Client: The target is an O-methyltransferase domain-containing protein from Pentapetalae.

Target sequence: MSIWDYADQNPDFNDLFNKAMTSDSGMMNLVVKDCKPVFEGLDTLVDVGGGTGTCARTISEAFPHLKCTVLELPHVVANLQGSLNLNFVGGDMFQSIPSADAILLKLVLHALSDEECVNVLKKCREAISNKGKEGKVIIIDIVIDEKKDEHEITGTKLFFDMLMMVVVIGRERHEKEWEKLFLEAGFSHYKIKPLLGLRSLIEVYP

Starting binder: SGVYMRQKAKLESVRNNKKALRQLLGAVEKFLNGDEKMVIQVARLVARHASDPEDAIQKMKDIRAALKFMKKEIEKLLAQ

The two are predicted to dock like this:
Amino acid sequence: MSIWDYADQNPDFNDLFNKAMTSDSGMMNLVVKDCKPVFEGLDTLVDVGGGTGTCARTISEAFPHLKCTVLELPHVVANLQGSLNLNFVGGDMFQSIPSADAILLKLVLHALSDEECVNVLKKCREAISNKGKEGKVIIIDIVIDEKKDEHEITGTKLFFDMLMMVVVIGRERHEKEWEKLFLEAGFSHYKIKPLLGLRSLIEVYP
Amino acid sequence: SGVYMRQKAKLESVRNNKKALRQLLGAVEKFLNGDEKMVIQVARLVARHASDPEDAIQKMKDIRAALKFMKKEIEKLLAQ
């Protein structure tokens, strides 16, 4: 049975798409557990493009002193209720990002052109400027590293790169391509930590 | 056009990594043959970027067409 026959015959396939739109909260549970130093010492965090806040809620619950803000399109967050250390702000990441110690970009930049990425990263750099050298941007996305990755992993990362070209005119990026974006946006250095699965966590510093 | 040219350029950039090209071809074939795990992974990607269910269905169709083209290009590179 082809996927196309399945979709035509099965309303449960539409339910699969709805489930596929649910949060990838399993990855973030591991990140807050295994990458505690990334979040320790932060007082404020803005989750840019954070949707309905599942990711930011996981972070805010793991770090009760950390004040998390989700920045999303106004209609996405219009009726969402925050908590003691989680709030929602409607806005446009290309125009303005609220000031914070750190900015989180989880699965955001792979959907953007290089020019759009540089523009967003410049807005992030402005948003963390009050923290000086202590401010950072946290990116969770694919980093293609053909020298360190096994060939099977490289093939799978290339597959998703090709899909991004079709879906949103996006892409998956090699480390050198990430580095070029960071330098063009005015950042000085970064650290990469591979995560479980295909993604990496990148900390990017002014 | 523009999508197909970008895909062809990307494949050319990795033409000498035949093991990675074979793994990429395998992933493409799993999707085109309806492998459940591959279909779910692609559906998750589409769901994050689709504005509504009709857009999601169209994106799935566009992916299928692009992957049929990519399969032919990968096979050409592997035959060299």
């Amino acid at each position: 049975m082809s996927i196309w026959d399945y979709a035509d015959q099965n309303p449960d396939f539409n339910d699969l798409f709805n489930k596929a739109m649910t949060s990838d909260s399993g990855m973030m549970n591991l990140v807050v557990k295994d990458c505690k130093p990334v979040f320790e010492g932060l007082d404020t965090l803005v989750d840019v493009g954070g949707g309905t806040g599942t990711c930011a809620r996981t972070i805010s619950e793991a770090f009760p002193h950390l004040k998390c803000t989700v920045l999303e399109l106004p209609h996405v967050v219009a009726n969402l209720q925050g908590s003691l250390n989680l709030n929602f702000v409607g806005g446009d990441m290309f125009q303005s990002i609220p000031s914070a110690d750190a900015i989180l970009l989880k699965l955001v930049l792979h959907a953007l052109s290089d020019e759009e990425c540089v523009n967003v990263l410049k807005k992030c750099r402005e948003a963390i400027s009050n923290k000086g050298k202590e401010g950072k941007v946290i990116i969770i996305d694919i980093v293609i590293d053909e020298k360190k990755d096994e060939h099977e992993i490289t093939g799978t990362k290339l597959f998703f790169d090709m899909l991004m070209m079709v879906v949103v005119i996006g892409r998956e990026r090699h480390e050198k391509e990430w580095e070029k974006l960071f330098l063009e946006a005015g950042f000085s250095h970064y650290k990469i930590k591979p995560l479980l699965g295909l993604r990496s966590l990148i900390e990017v510093y002014p | 056009s523009g999508v197909y040219m970008r895909q062809k350029a990307k494949l050319e950039s990795v033409r000498n990594n035949k093991k990675a090209l074979r793994q990429l071809l395998g992933a493409v074939e799993k999707f085109l043959n309806g492998d459940e795990k591959m279909v779910i992974q692609v559906a998750r990607l589409v769901a994050r970027h689709a504005s509504d269910p009709e857009d999601a269905i169209q994106k799935m169709k566009d992916i299928r067409a692009a992957l049929k083209f990519m399969k032919k290009e990968i096979e050409k590179l592997l035959a060299q």

Consultant: Nothing here is measured; structures and binding effects alike are computational predictions.

Client: With the starting binder as the reference, what does Val39Leu do? Val39 rests against the target's Ile3.

Consultant: The predicted effect is neutral, so the reference stays. Leucine also meets Ile3, and the binder's Arg48 gains a hydrogen bond to the backbone of target Leu107. The site seems to accept either aliphatic side chain.

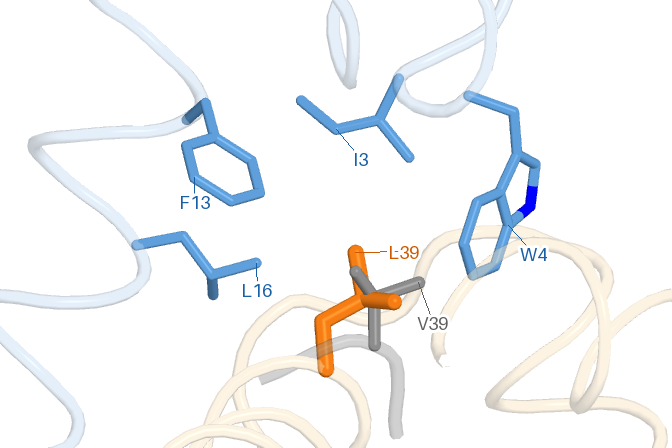
Val39Leu is shown with the old side chain gray, the new one orange, and target Ile3, Trp4, Phe13 and Leu16 blue. The close-ups each come from a single predicted structure, whose polar contacts are dashed; the discussion ignores those that don't recur across predictions.

Client: Arg48Glu reverses a binder charge that lies against target Leu107. How does it fare?

Consultant: It scores level with the reference. Glutamate still touches Leu107 but sits near the like-charged target Asp24. Shifts elsewhere, including a salt bridge from binder Lys30 to target Glu152, may offset any repulsion.

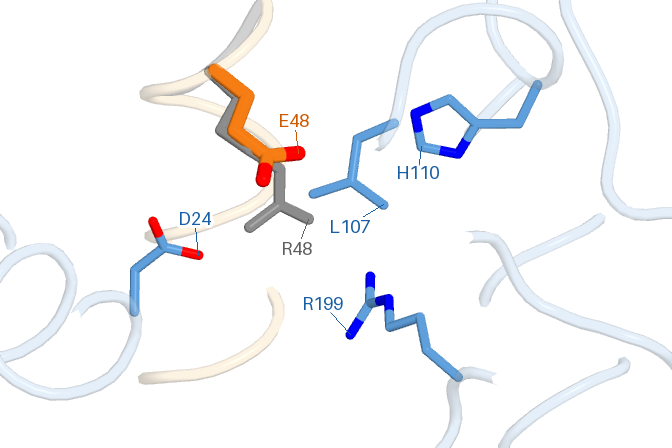
Arg48Glu is shown with target Asp24, Leu107, His110 and Arg199.

Client: What about Ala56Met, where the binder's alanine touches target Phe17?

Consultant: This mutant's predicted effect is neutral. Methionine contacts Phe17 while the binder's Ala43 and Val46 lose that ring, so the extra bulk may merely redistribute the packing.

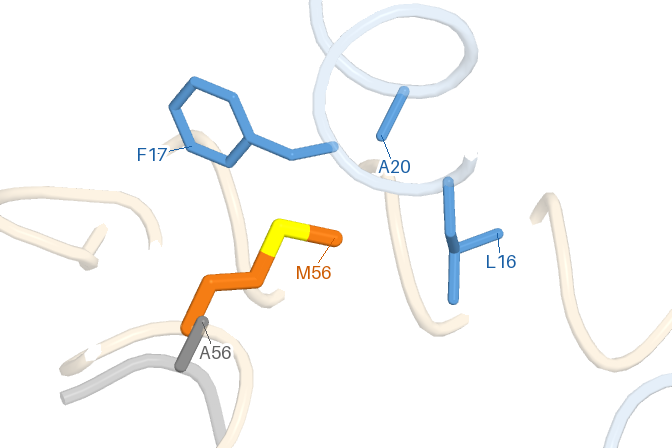
Ala56Met appears with target Leu16, Phe17 and Ala20.

Client: The binder's Lys19 leans on target His151. What happens with Lys19Tyr?

Consultant: The mutant scores about the same as the reference. Tyrosine keeps that contact, while other contacts come and go, apparently without net benefit.

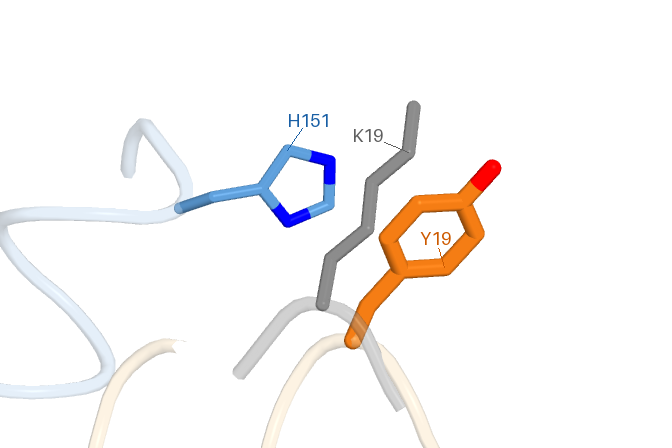
Lys19Tyr is drawn beside target His151.

Client: And Ile63Lys? The binder's Ile63 sits against target Leu163, Val166 and Val167.

Consultant: The predicted effect is strongly negative, and the substitution is dropped. The complex cannot be modelled reliably, so there are no new contacts to describe. The likely problem is placing a charge among hydrophobic side chains that cannot replace the water it sheds.

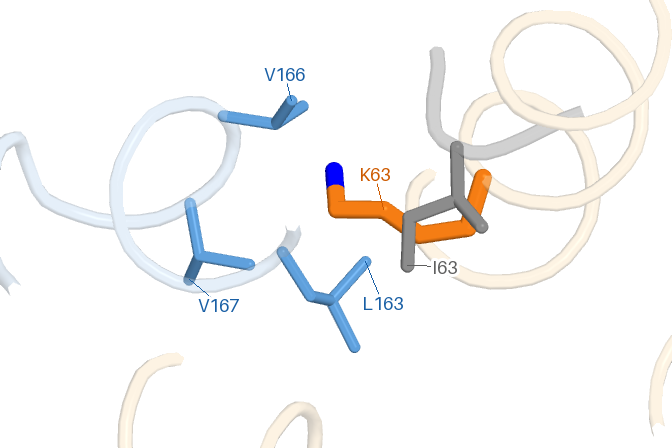
Ile63Lys is shown with target Leu163, Val166 and Val167.

Client: How does Gln23Met do, given that the binder's glutamine touches target Glu152?

Consultant: It scores on a par with the reference. Methionine only grazes target His151 and Gly155, which suggests that the Glu152 contact contributes little.

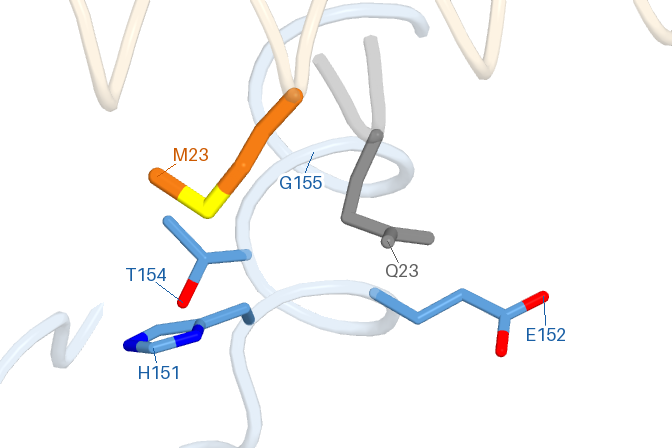
Gln23Met appears with target His151, Glu152, Thr154 and Gly155.

Client: In the binder's first helix, Val14 contacts target Leu158. What does Val14Met do?

Consultant: This mutant scores far above the reference and replaces it. Methionine itself hardly reaches Leu158. The binder's Gln23 gains hydrogen bonds to the side chain and backbone of target His151, while binder Asn17, Lys19 and Ala20 lose their contacts in that area. A repositioning of this region may help, but the methionine's own contacts do not explain the gain.

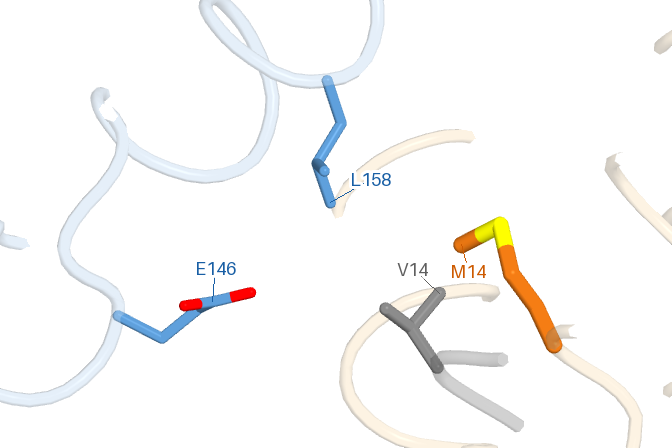
Val14Met is drawn with target Glu146 and Leu158.

Client: In this reference, binder Arg44 hydrogen-bonds to target Ser23, touches Asp24 and lies near Arg199. What about Arg44His?

Consultant: The predicted effect is positive, and His44 joins Met14 in the reference. Histidine rests against target Ala20 and Asp24 and hydrogen-bonds to the latter. Being mostly uncharged, it probably eases repulsion from Arg199 while still providing a polar partner.

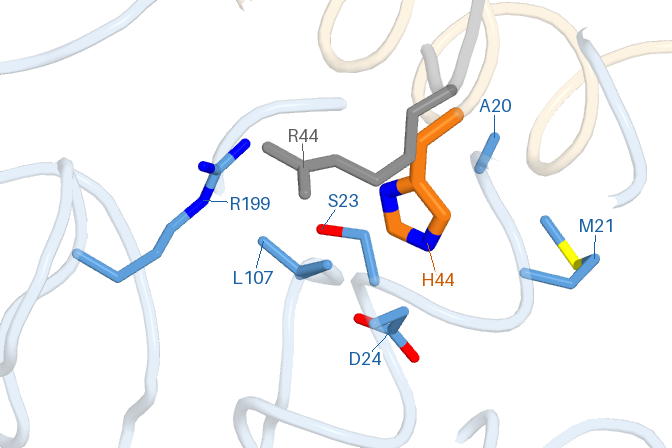
Arg44His is shown with target Ala20, Met21, Ser23, Asp24, Leu107 and Arg199.

Client: Ala56Gln returns to the binder alanine beside target Phe17. How does it compare?

Consultant: It scores level with the reference and is not kept. Glutamine maintains the Phe17 contact. As with methionine, a longer side chain seems to offer nothing over alanine.

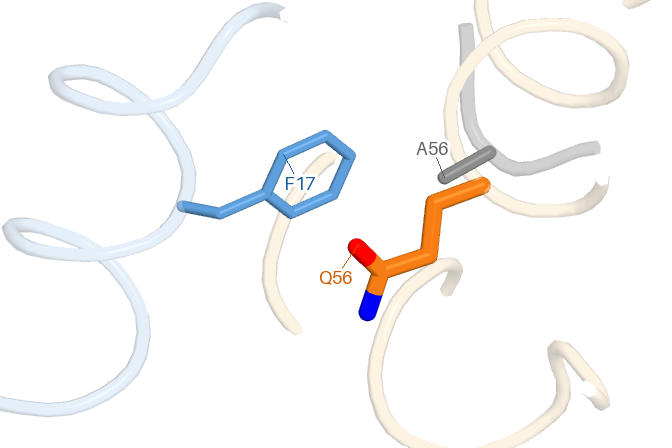
Ala56Gln appears beside target Phe17.

Client: The binder's Leu67 lies against target Phe159 and Leu163. What is the effect of Leu67Ser?

Consultant: The mutant scores above the reference, so Ser67 is carried forward. Serine only brushes those residues. Elsewhere, binder Ala27 reaches target Gly155 and binder Gln41 reaches target Leu198, while binder Arg48 moves its hydrogen bond from the backbone of target Lys106 to that of Gly49. A smaller residue may let the helices settle differently, although the local contacts alone do not account for the result.

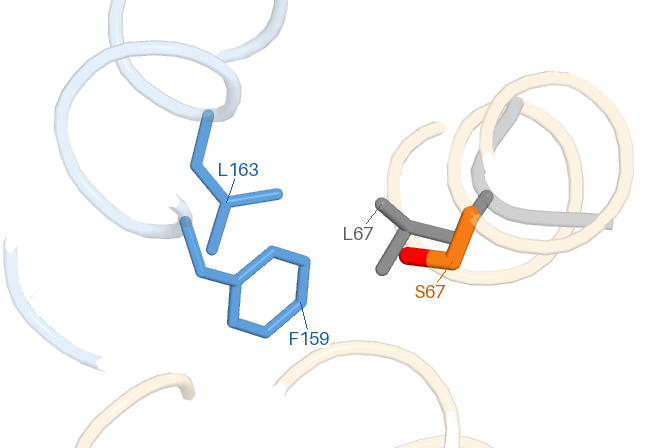
Leu67Ser is drawn with target Phe159 and Leu163.

Client: What about Arg64Tyr? The binder's arginine touches target Trp4 and forms a salt bridge with Asp8.

Consultant: Its predicted effect is neutral. Tyrosine stays against Trp4 without the salt bridge, so that charge pair appears dispensable, at least when an aromatic ring takes over.

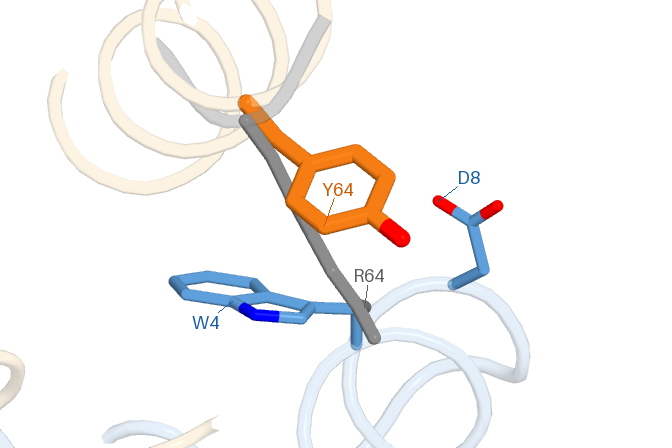
Arg64Tyr is shown with target Trp4 and Asp8.

Client: Binder Phe31 contacts target Trp4 and Phe159, and its backbone hydrogen-bonds to Trp4. How does Phe31Val fare?

Consultant: The mutant and the reference score alike. Valine gives up the packing against Trp4 but retains the backbone bond and the Phe159 contact, which may be all this position needs.

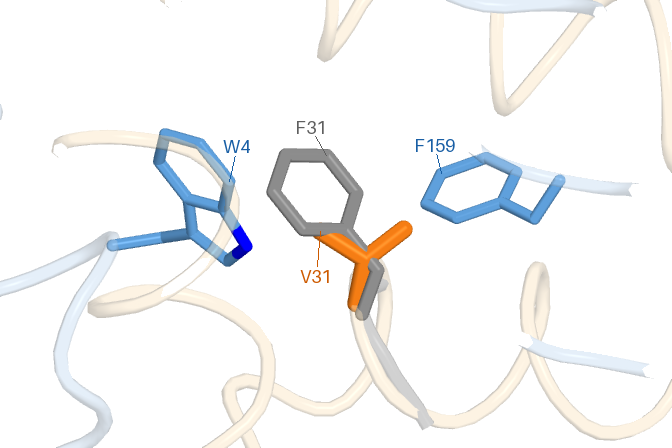
Phe31Val appears with target Trp4 and Phe159.

Client: And Gln23Tyr? Binder Gln23 now touches target His151 and Thr154, hydrogen-bonding to the histidine's side chain and backbone.

Consultant: The predicted effect is negligible. Tyrosine keeps both neighbours and the side-chain bond, so the bond to the backbone seems not to be essential.

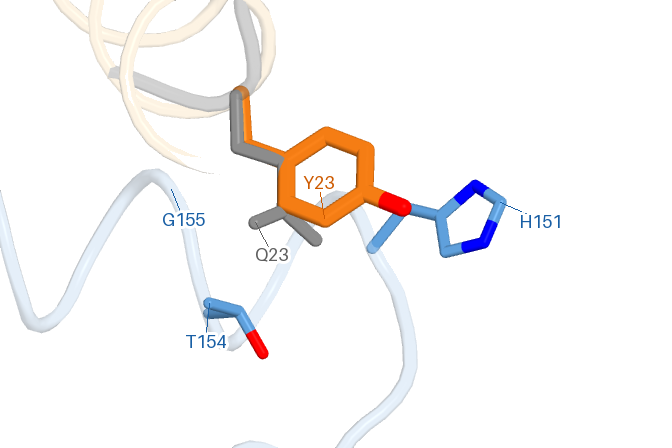
Gln23Tyr is drawn with target His151, Thr154 and Gly155.

Client: Val28Ile enlarges a binder residue resting on target Phe159. What follows?

Consultant: It scores even with the reference. Isoleucine meets the same ring, and its extra carbon presumably adds little useful packing.

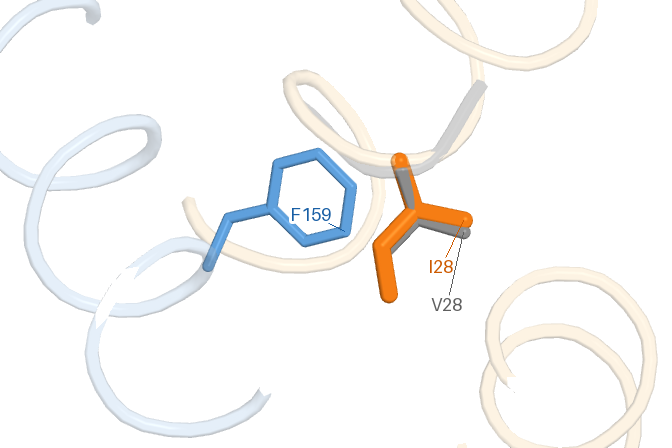
Val28Ile is shown beside target Phe159.

Client: What does Lys19Gln do, now that the binder's Lys19 only skims target His151?

Consultant: The predicted effect is neutral. Glutamine makes similarly faint contact, which fits a peripheral position where charge matters little.

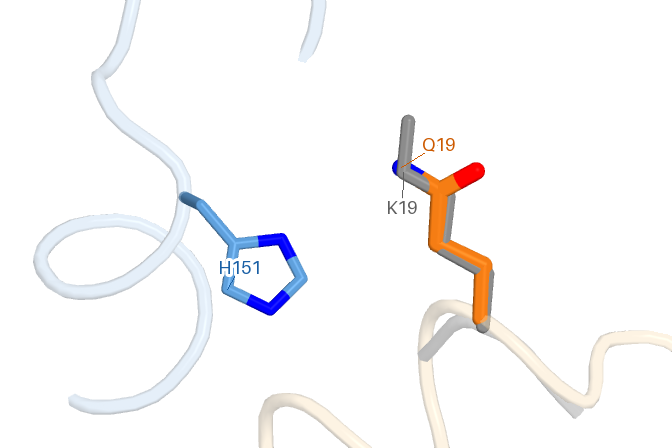
Lys19Gln appears with target His151.

Client: How about Gln23Trp, replacing the binder glutamine that hydrogen-bonds to target His151 and touches Thr154?

Consultant: This mutant scores neither clearly above nor below the reference. Tryptophan lies against both residues without the hydrogen bonds. Either its broad ring compensates or those bonds count for little.

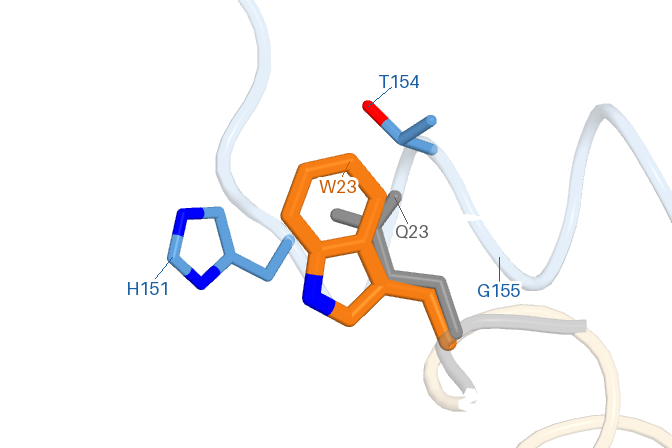
Gln23Trp is drawn with target His151, Thr154 and Gly155.

Client: Which design is best overall?

Consultant: The one carrying Val14Met, Arg44His and Leu67Ser. It scores far above the starting binder, and its interface is predicted with confidence.

Its sequence: SGVYMRQKAKLESMRNNKKALRQLLGAVEKFLNGDEKMVIQVAHLVARHASDPEDAIQKMKDIRAASKFMKKEIEKLLAQ

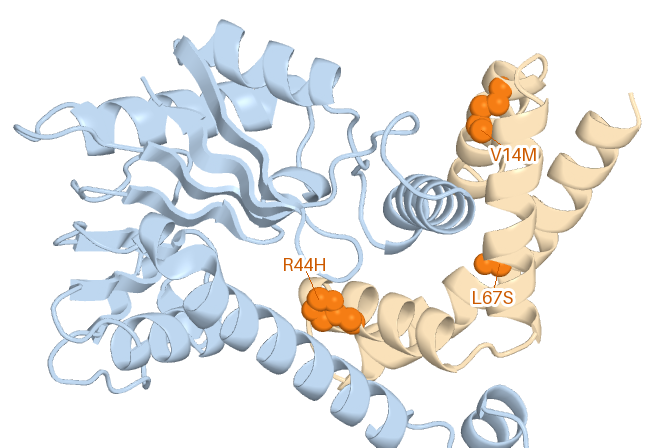
The whole complex is shown with the target pale blue, the binder pale orange, and the side chains from Val14Met, Arg44His and Leu67Ser as orange spheres.

Client: What does this target want from a binder?

Consultant: The predictions favor hydrophobic cover for the target helix bearing Phe159, Met162, Leu163, Val166 and Val167. Binder Ile63 is the clearest case, and lysine there is the substitution to avoid. Binder Leu24, Val42, Leu45 and Met70 also cover this helix, while Val46 and Met60 meet target Phe17, although no mutant tests these positions.

On the binder, the predictions also favor methionine over valine at 14, a small serine over leucine at 67, and histidine over arginine at 44, where a positive charge near target Arg199 is probably unwelcome. Binder positions 19, 23, 28, 31, 39, 48, 56 and 64 tolerate the alternatives tried, but none of those changes in size or charge clearly improves predicted binding.